User: The target is the DRBM domain-containing protein from Trametes cubensis: MWGYLPQLNQWGGTALNWETERVGGKDHIPIFKAIPVYHGERLEVFAAQGESKKAAKENAAALMAQSGHC

The starting antibody Fv, with heavy (HC) and light (LC) chains each numbered sequentially, is: VH: EVQLVESGGGLVQPGGSLRLSCAASGFTSSMYFYHWVRQAPGKGLEWVASIFVANSYTSYADSVKGRFTISADTSKNTAYLQMNSLRAEDTAVYYCARSRVRFPGGKPIVSGFPYWGQGTLVTVSS VL: DIQMTQSPSSLSASVGDRVTITCRASQSIFTSFAWYQQKPGKAPKLLIYSDSKLQSGVPSRFSGSRSGTDFTLTISSLQPEDFATYYCQQDRFSSLLATFGQGTKVEIK

Model: All structures and binding effects here come from computation rather than measurement.

User: HC N55, in CDR-H2, hydrogen-bonds to the backbone of target V45 and A47 and rests against L63. Could you help me understand how HC N55V affects recognition of the target?

Model: Predicted recognition suffers greatly, and no reliable binding pose emerges. Valine's side chain cannot form those hydrogen bonds, which probably explains the loss. N55 stays.

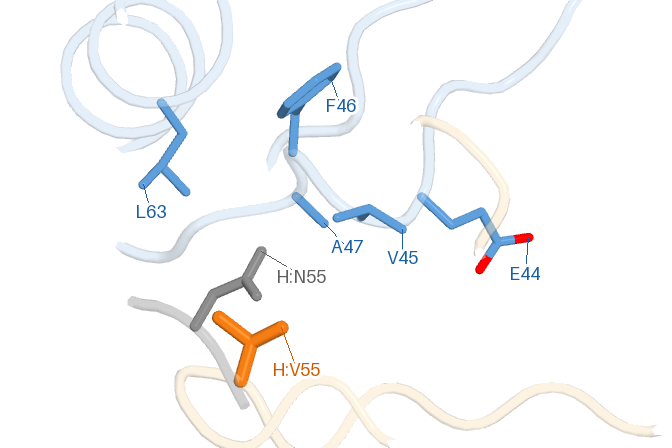
HC N55V near target V45, A47 and L63, with the old side chain gray, the new one orange and target residues blue. Only one of the repeated predictions is pictured each time, with dashes for its possible hydrogen bonds; only those that persist from model to model count as bonds in the text.

User: HC G105, in CDR-H3, only grazes target W11. What's the verdict on HC G105F?

Model: Favourable: predicted binding improves. The new ring lies against target L8 and W11, likely covering hydrophobic helix surface that glycine leaves open. HC Y57 also gains a hydrogen bond to target E44. This mutant becomes the best design so far.

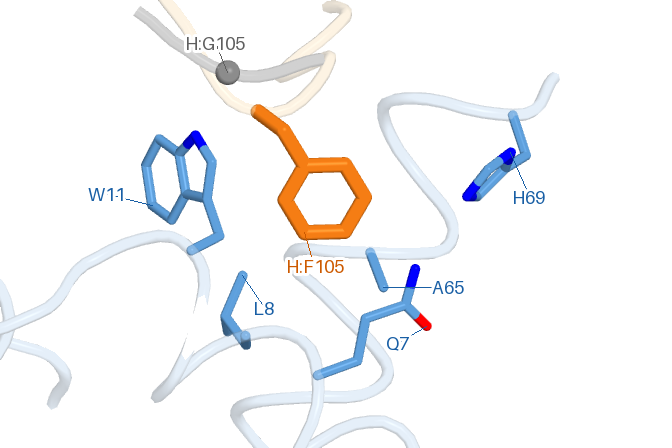
HC G105F with target Q7, L8 and W11.

User: Next door, HC P104 has no steady target contact. Can you tell me whether HC P104S improves or worsens binding?

Model: It worsens predicted binding, so proline stays. Serine makes no lasting contact either. LC F30 gains contact with target H39, but LC S94 loses a backbone hydrogen bond to target V45. Proline may help by restraining the loop's shape.

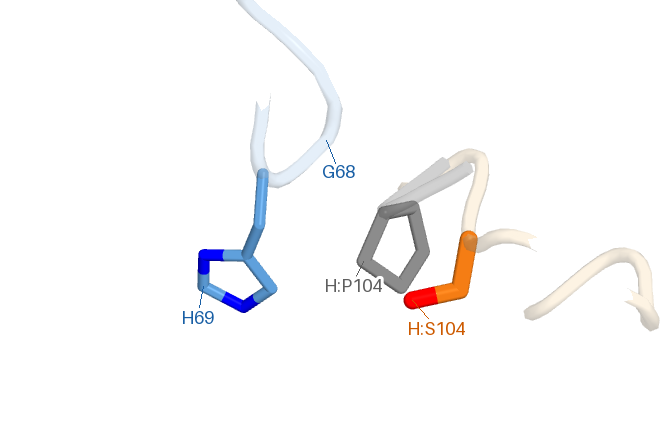
HC P104S with target G68 and H69.

User: LC S94, in CDR-L3, hydrogen-bonds to target E41, touches L43, and pairs backbone to backbone with E44 and V45. True or false: relative to the best design so far, LC S94L would favour binding.

Model: False; it is predicted to disfavour binding strongly, leaving no dependable pose. Leucine lacks the hydroxyl and may be too bulky to let the backbones meet. Serine stays.

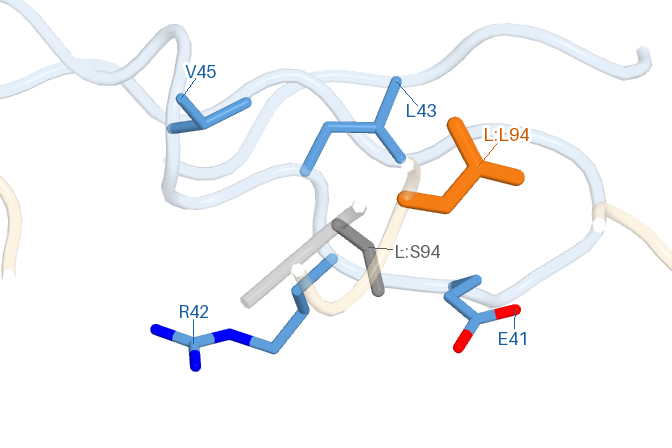
LC S94L with target E41, L43 and V45.

User: Back at HC N55, which bonds to the backbone of target V45 and A47, I wonder what HC N55L does to recognition.

Model: Modelled recognition suffers badly, with no trustworthy pose, and the mutant is dropped. Leucine is close to asparagine in size, suggesting that filling the space cannot replace the polar amide.

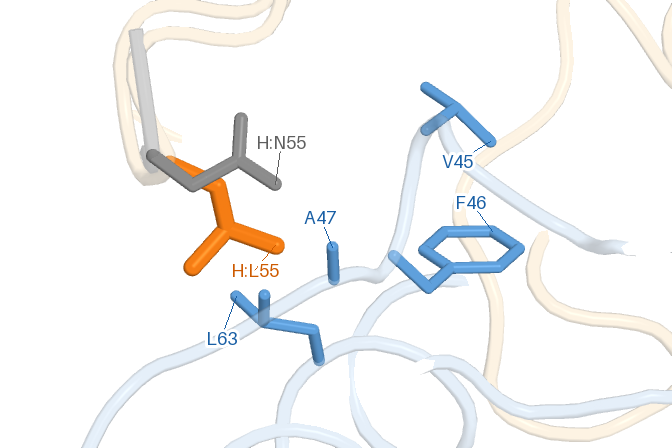
HC N55L laid onto the earlier design's pose, with target V45, A47 and L63.

User: And what's the verdict on HC N55H, at that same backbone-binding position?

Model: Unfavourable, with much weaker predicted binding and again no convincing pose. Histidine can form hydrogen bonds, but its ring probably cannot reproduce the amide's geometry. N55 is kept.

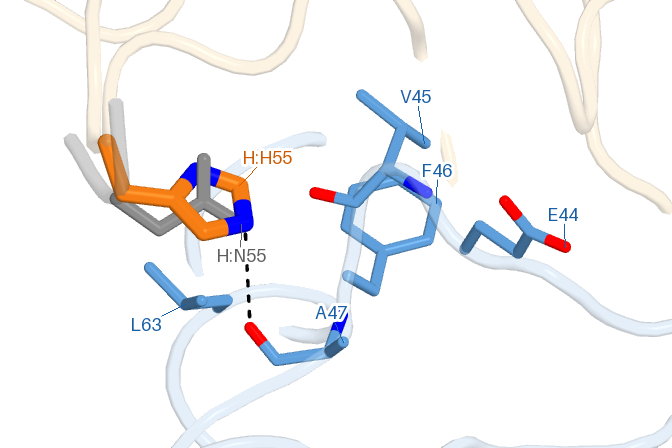
HC N55H with target V45, F46, A47 and L63.

User: HC F105 sits against target L8 and W11. Does HC F105L improve or worsen binding?

Model: Neither; it looks neutral in the prediction. Leucine keeps those contacts and adds a backbone hydrogen bond to target W11. The patch seems to accept hydrophobic bulk whether aromatic or not. With no clear gain, F105 stays.

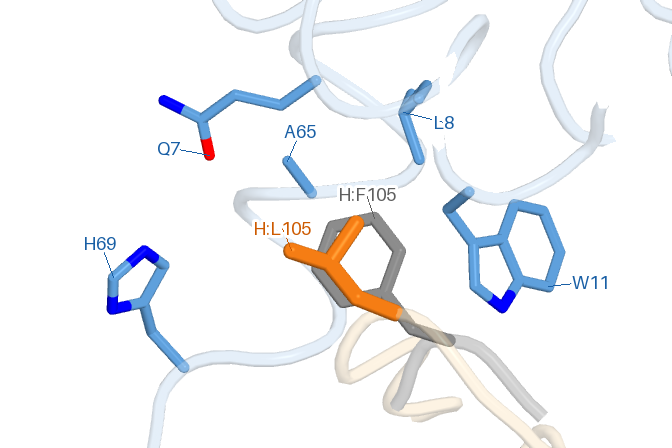
HC F105L with target Q7, L8 and W11.

User: HC G106, in CDR-H3, just brushes target W11. True or false: HC G106R would favour binding over the best design so far.

Model: False; predicted binding is essentially unaffected. Arginine finds no steady partner on the target and may simply face solvent. Glycine remains.

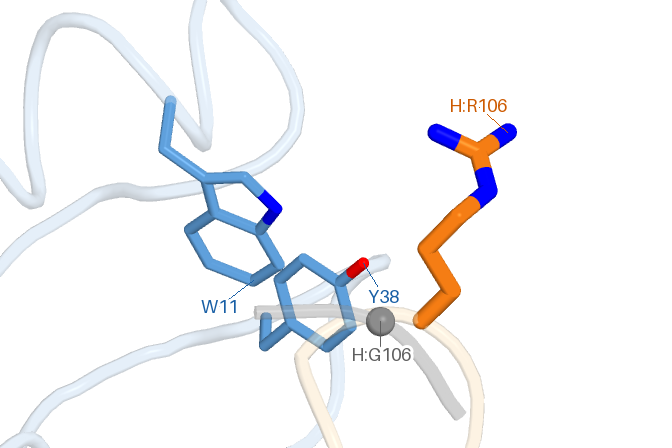
HC G106R with target W11 and Y38.

User: HC V101, in the same loop, makes only glancing contact with target S67. Could you help me understand the effect of HC V101L on recognition?

Model: Computed recognition looks essentially the same, so valine stays. Leucine reaches target V45 and F46, and LC I29 picks up target Y38. The contacts do not explain why this extra packing brings no benefit.

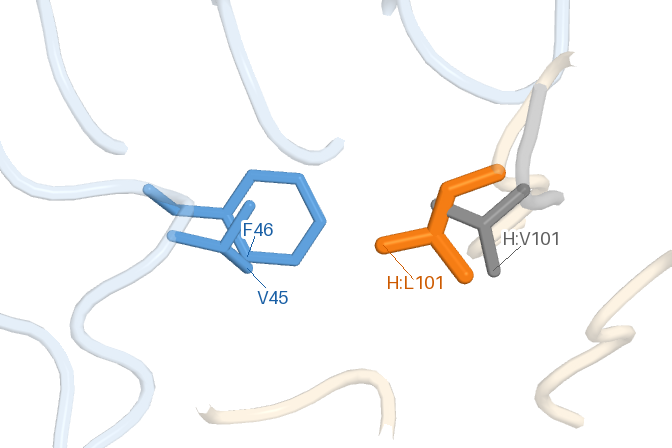
HC V101L with target V45 and F46.

User: HC F103, also in CDR-H3, nestles among target W11, Y38, L43 and M64. What's the verdict on HC F103Y?

Model: Unfavourable, with weaker predicted binding. Tyrosine only skims target W11, M64, S67 and G68, although HC V101 gains contact with target F46. The added hydroxyl probably keeps the ring from seating in this hydrophobic pocket. F103 is retained.

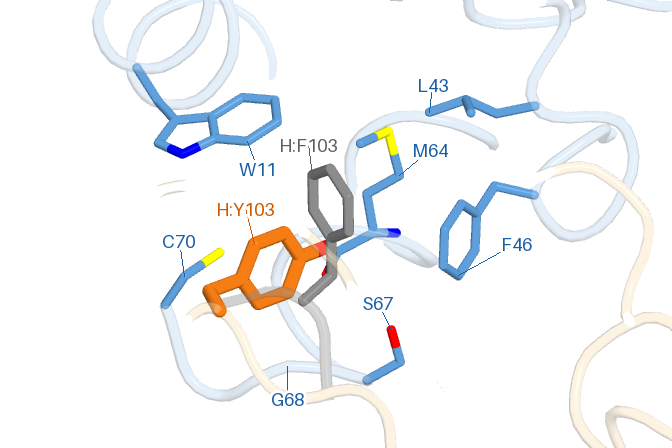
HC F103Y with target W11, L43, M64 and G68.

User: LC F93, in CDR-L3, lightly touches target L43, V45 and F46. Can you tell me whether LC F93D improves or worsens binding?

Model: It sharply worsens expected binding, and the pose becomes uncertain. Aspartate may be costly because it puts a negative charge beside hydrophobic residues and near target E41, or the ring may support the loop. F93 stays.

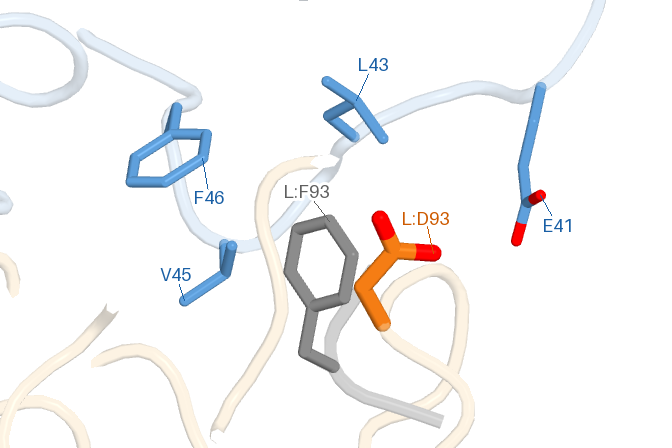
LC F93D with target E41, L43, V45 and F46.

User: HC R102, in CDR-H3, leans on target G68. True or false: compared with the best design so far, HC R102L would favour binding.

Model: False; it is predicted to disfavour binding, so arginine remains. Leucine still meets target G68, but HC F103 loses contact with target Y38. Arginine may help position its neighbour, or its charge may matter.

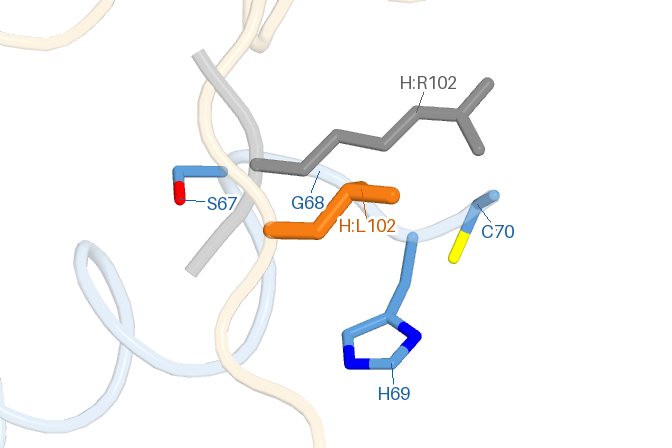
HC R102L with target S67, G68, H69 and C70.

User: LC D91, in CDR-L3, makes no consistent contact with the target. I wonder how LC D91N affects recognition.

Model: Predicted recognition improves greatly, making this the best design so far. Asparagine has no steady target contact either, but HC F103 gains a backbone-to-backbone hydrogen bond with target G68, and HC P104 now meets target L8 and W11. The effect looks indirect: removing the negative charge may let CDR-H3 settle more snugly.

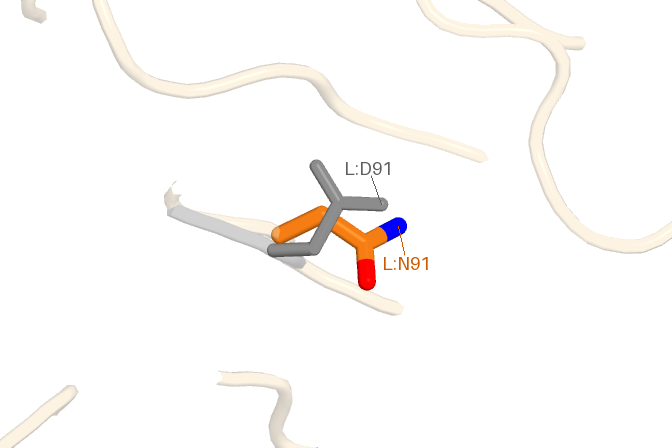
LC D91N, with no target residue close enough to be drawn.

User: HC M31, in CDR-H1, lies along target L63 and Q66. What's the verdict on HC M31V?

Model: Unfavourable, with far weaker modelled binding, so methionine stays. Valine keeps target Q66 but loses L63, probably because it is too short.

The interface also shifts. HC F52 gains target S67, and HC F103 trades target Y38 for F46. The backbone bond to target G68 passes from HC F103 to HC V101, and HC P104 loses target L8.

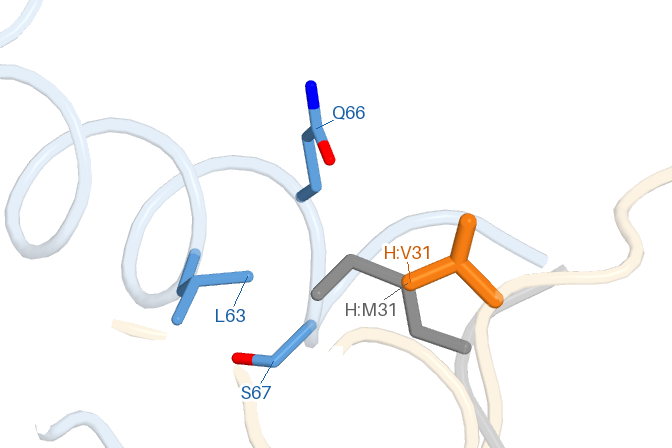
HC M31V with target L63, Q66 and S67.

User: LC S95, in CDR-L3, has no lasting target contact. Does LC S95V improve or worsen binding?

Model: It greatly worsens predicted binding. Valine touches target E44, but HC R102 loses its contact with target G68, HC F103 loses its backbone bond there, and HC P104 leaves target L8. The branched side chain may disturb how CDR-H3 sits. Serine is kept.

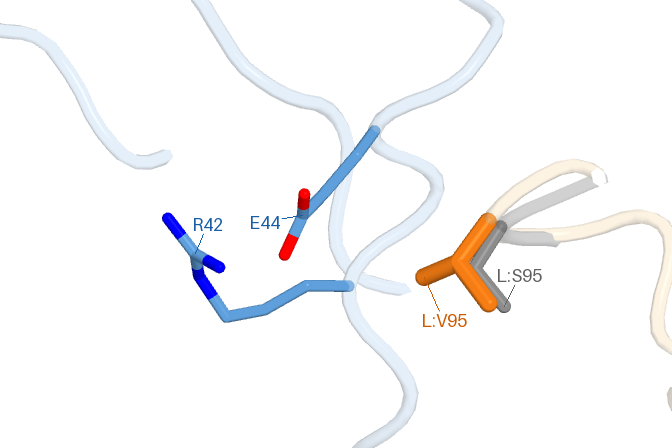
LC S95V with target R42 and E44.

User: HC Y57, in CDR-H2, hydrogen-bonds to target E44 and rests against E44 and V45. True or false: relative to the best design so far, HC Y57F would favour binding.

Model: False; computed binding is about the same. Phenylalanine keeps the packing without the hydrogen bond, suggesting that the hydroxyl adds little. Y57 stays.

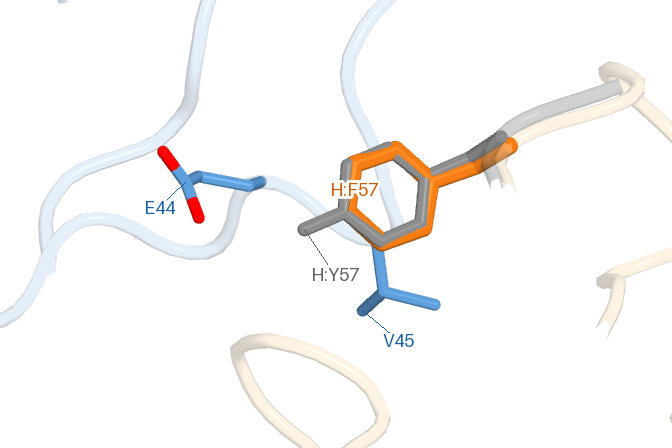
HC Y57F with target E44 and V45.

User: Which design is best overall?

Model: HC G105F + LC D91N, which has a confidently modelled interface and far better predicted binding than the start: VH: EVQLVESGGGLVQPGGSLRLSCAASGFTSSMYFYHWVRQAPGKGLEWVASIFVANSYTSYADSVKGRFTISADTSKNTAYLQMNSLRAEDTAVYYCARSRVRFPFGKPIVSGFPYWGQGTLVTVSS VL: DIQMTQSPSSLSASVGDRVTITCRASQSIFTSFAWYQQKPGKAPKLLIYSDSKLQSGVPSRFSGSRSGTDFTLTISSLQPEDFATYYCQQNRFSSLLATFGQGTKVEIK

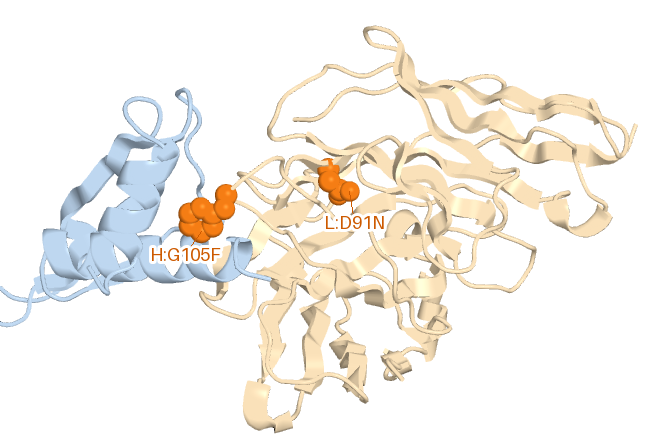
The whole final complex, target pale blue and binder pale orange, with HC G105F + LC D91N as orange spheres.

User: What does this target want from a binder?

Model: The predictions favour hydrophobic packing from CDR-H3: phenylalanine at HC 103 among target W11, Y38, L43 and M64, then proline at HC 104 and phenylalanine or leucine at HC 105 over target L8 and W11. Methionine at HC 31 reaches target L63, and either tyrosine or phenylalanine at HC 57 covers target E44 and V45.

Along the target loop from E41 to A47, they favour compact hydrogen-bonding residues, namely HC N55 and LC S94. LC R92 forms a salt bridge with target E41, while LC F30, HC F33 and HC F52 add aromatic packing, though no mutant tests these. Supporting positions matter too, with neutral LC N91, small LC S95, aromatic LC F93 and charged HC R102 preferred.

The predictions argue against replacing the amide at HC 55, adding hydrophobic bulk at LC 94 or 95, placing aspartate at LC 91 or 93, shortening HC 31 or adding a hydroxyl at HC 103. A new contact alone does not ensure better predicted binding, especially when CDR-H3 loses contacts in exchange.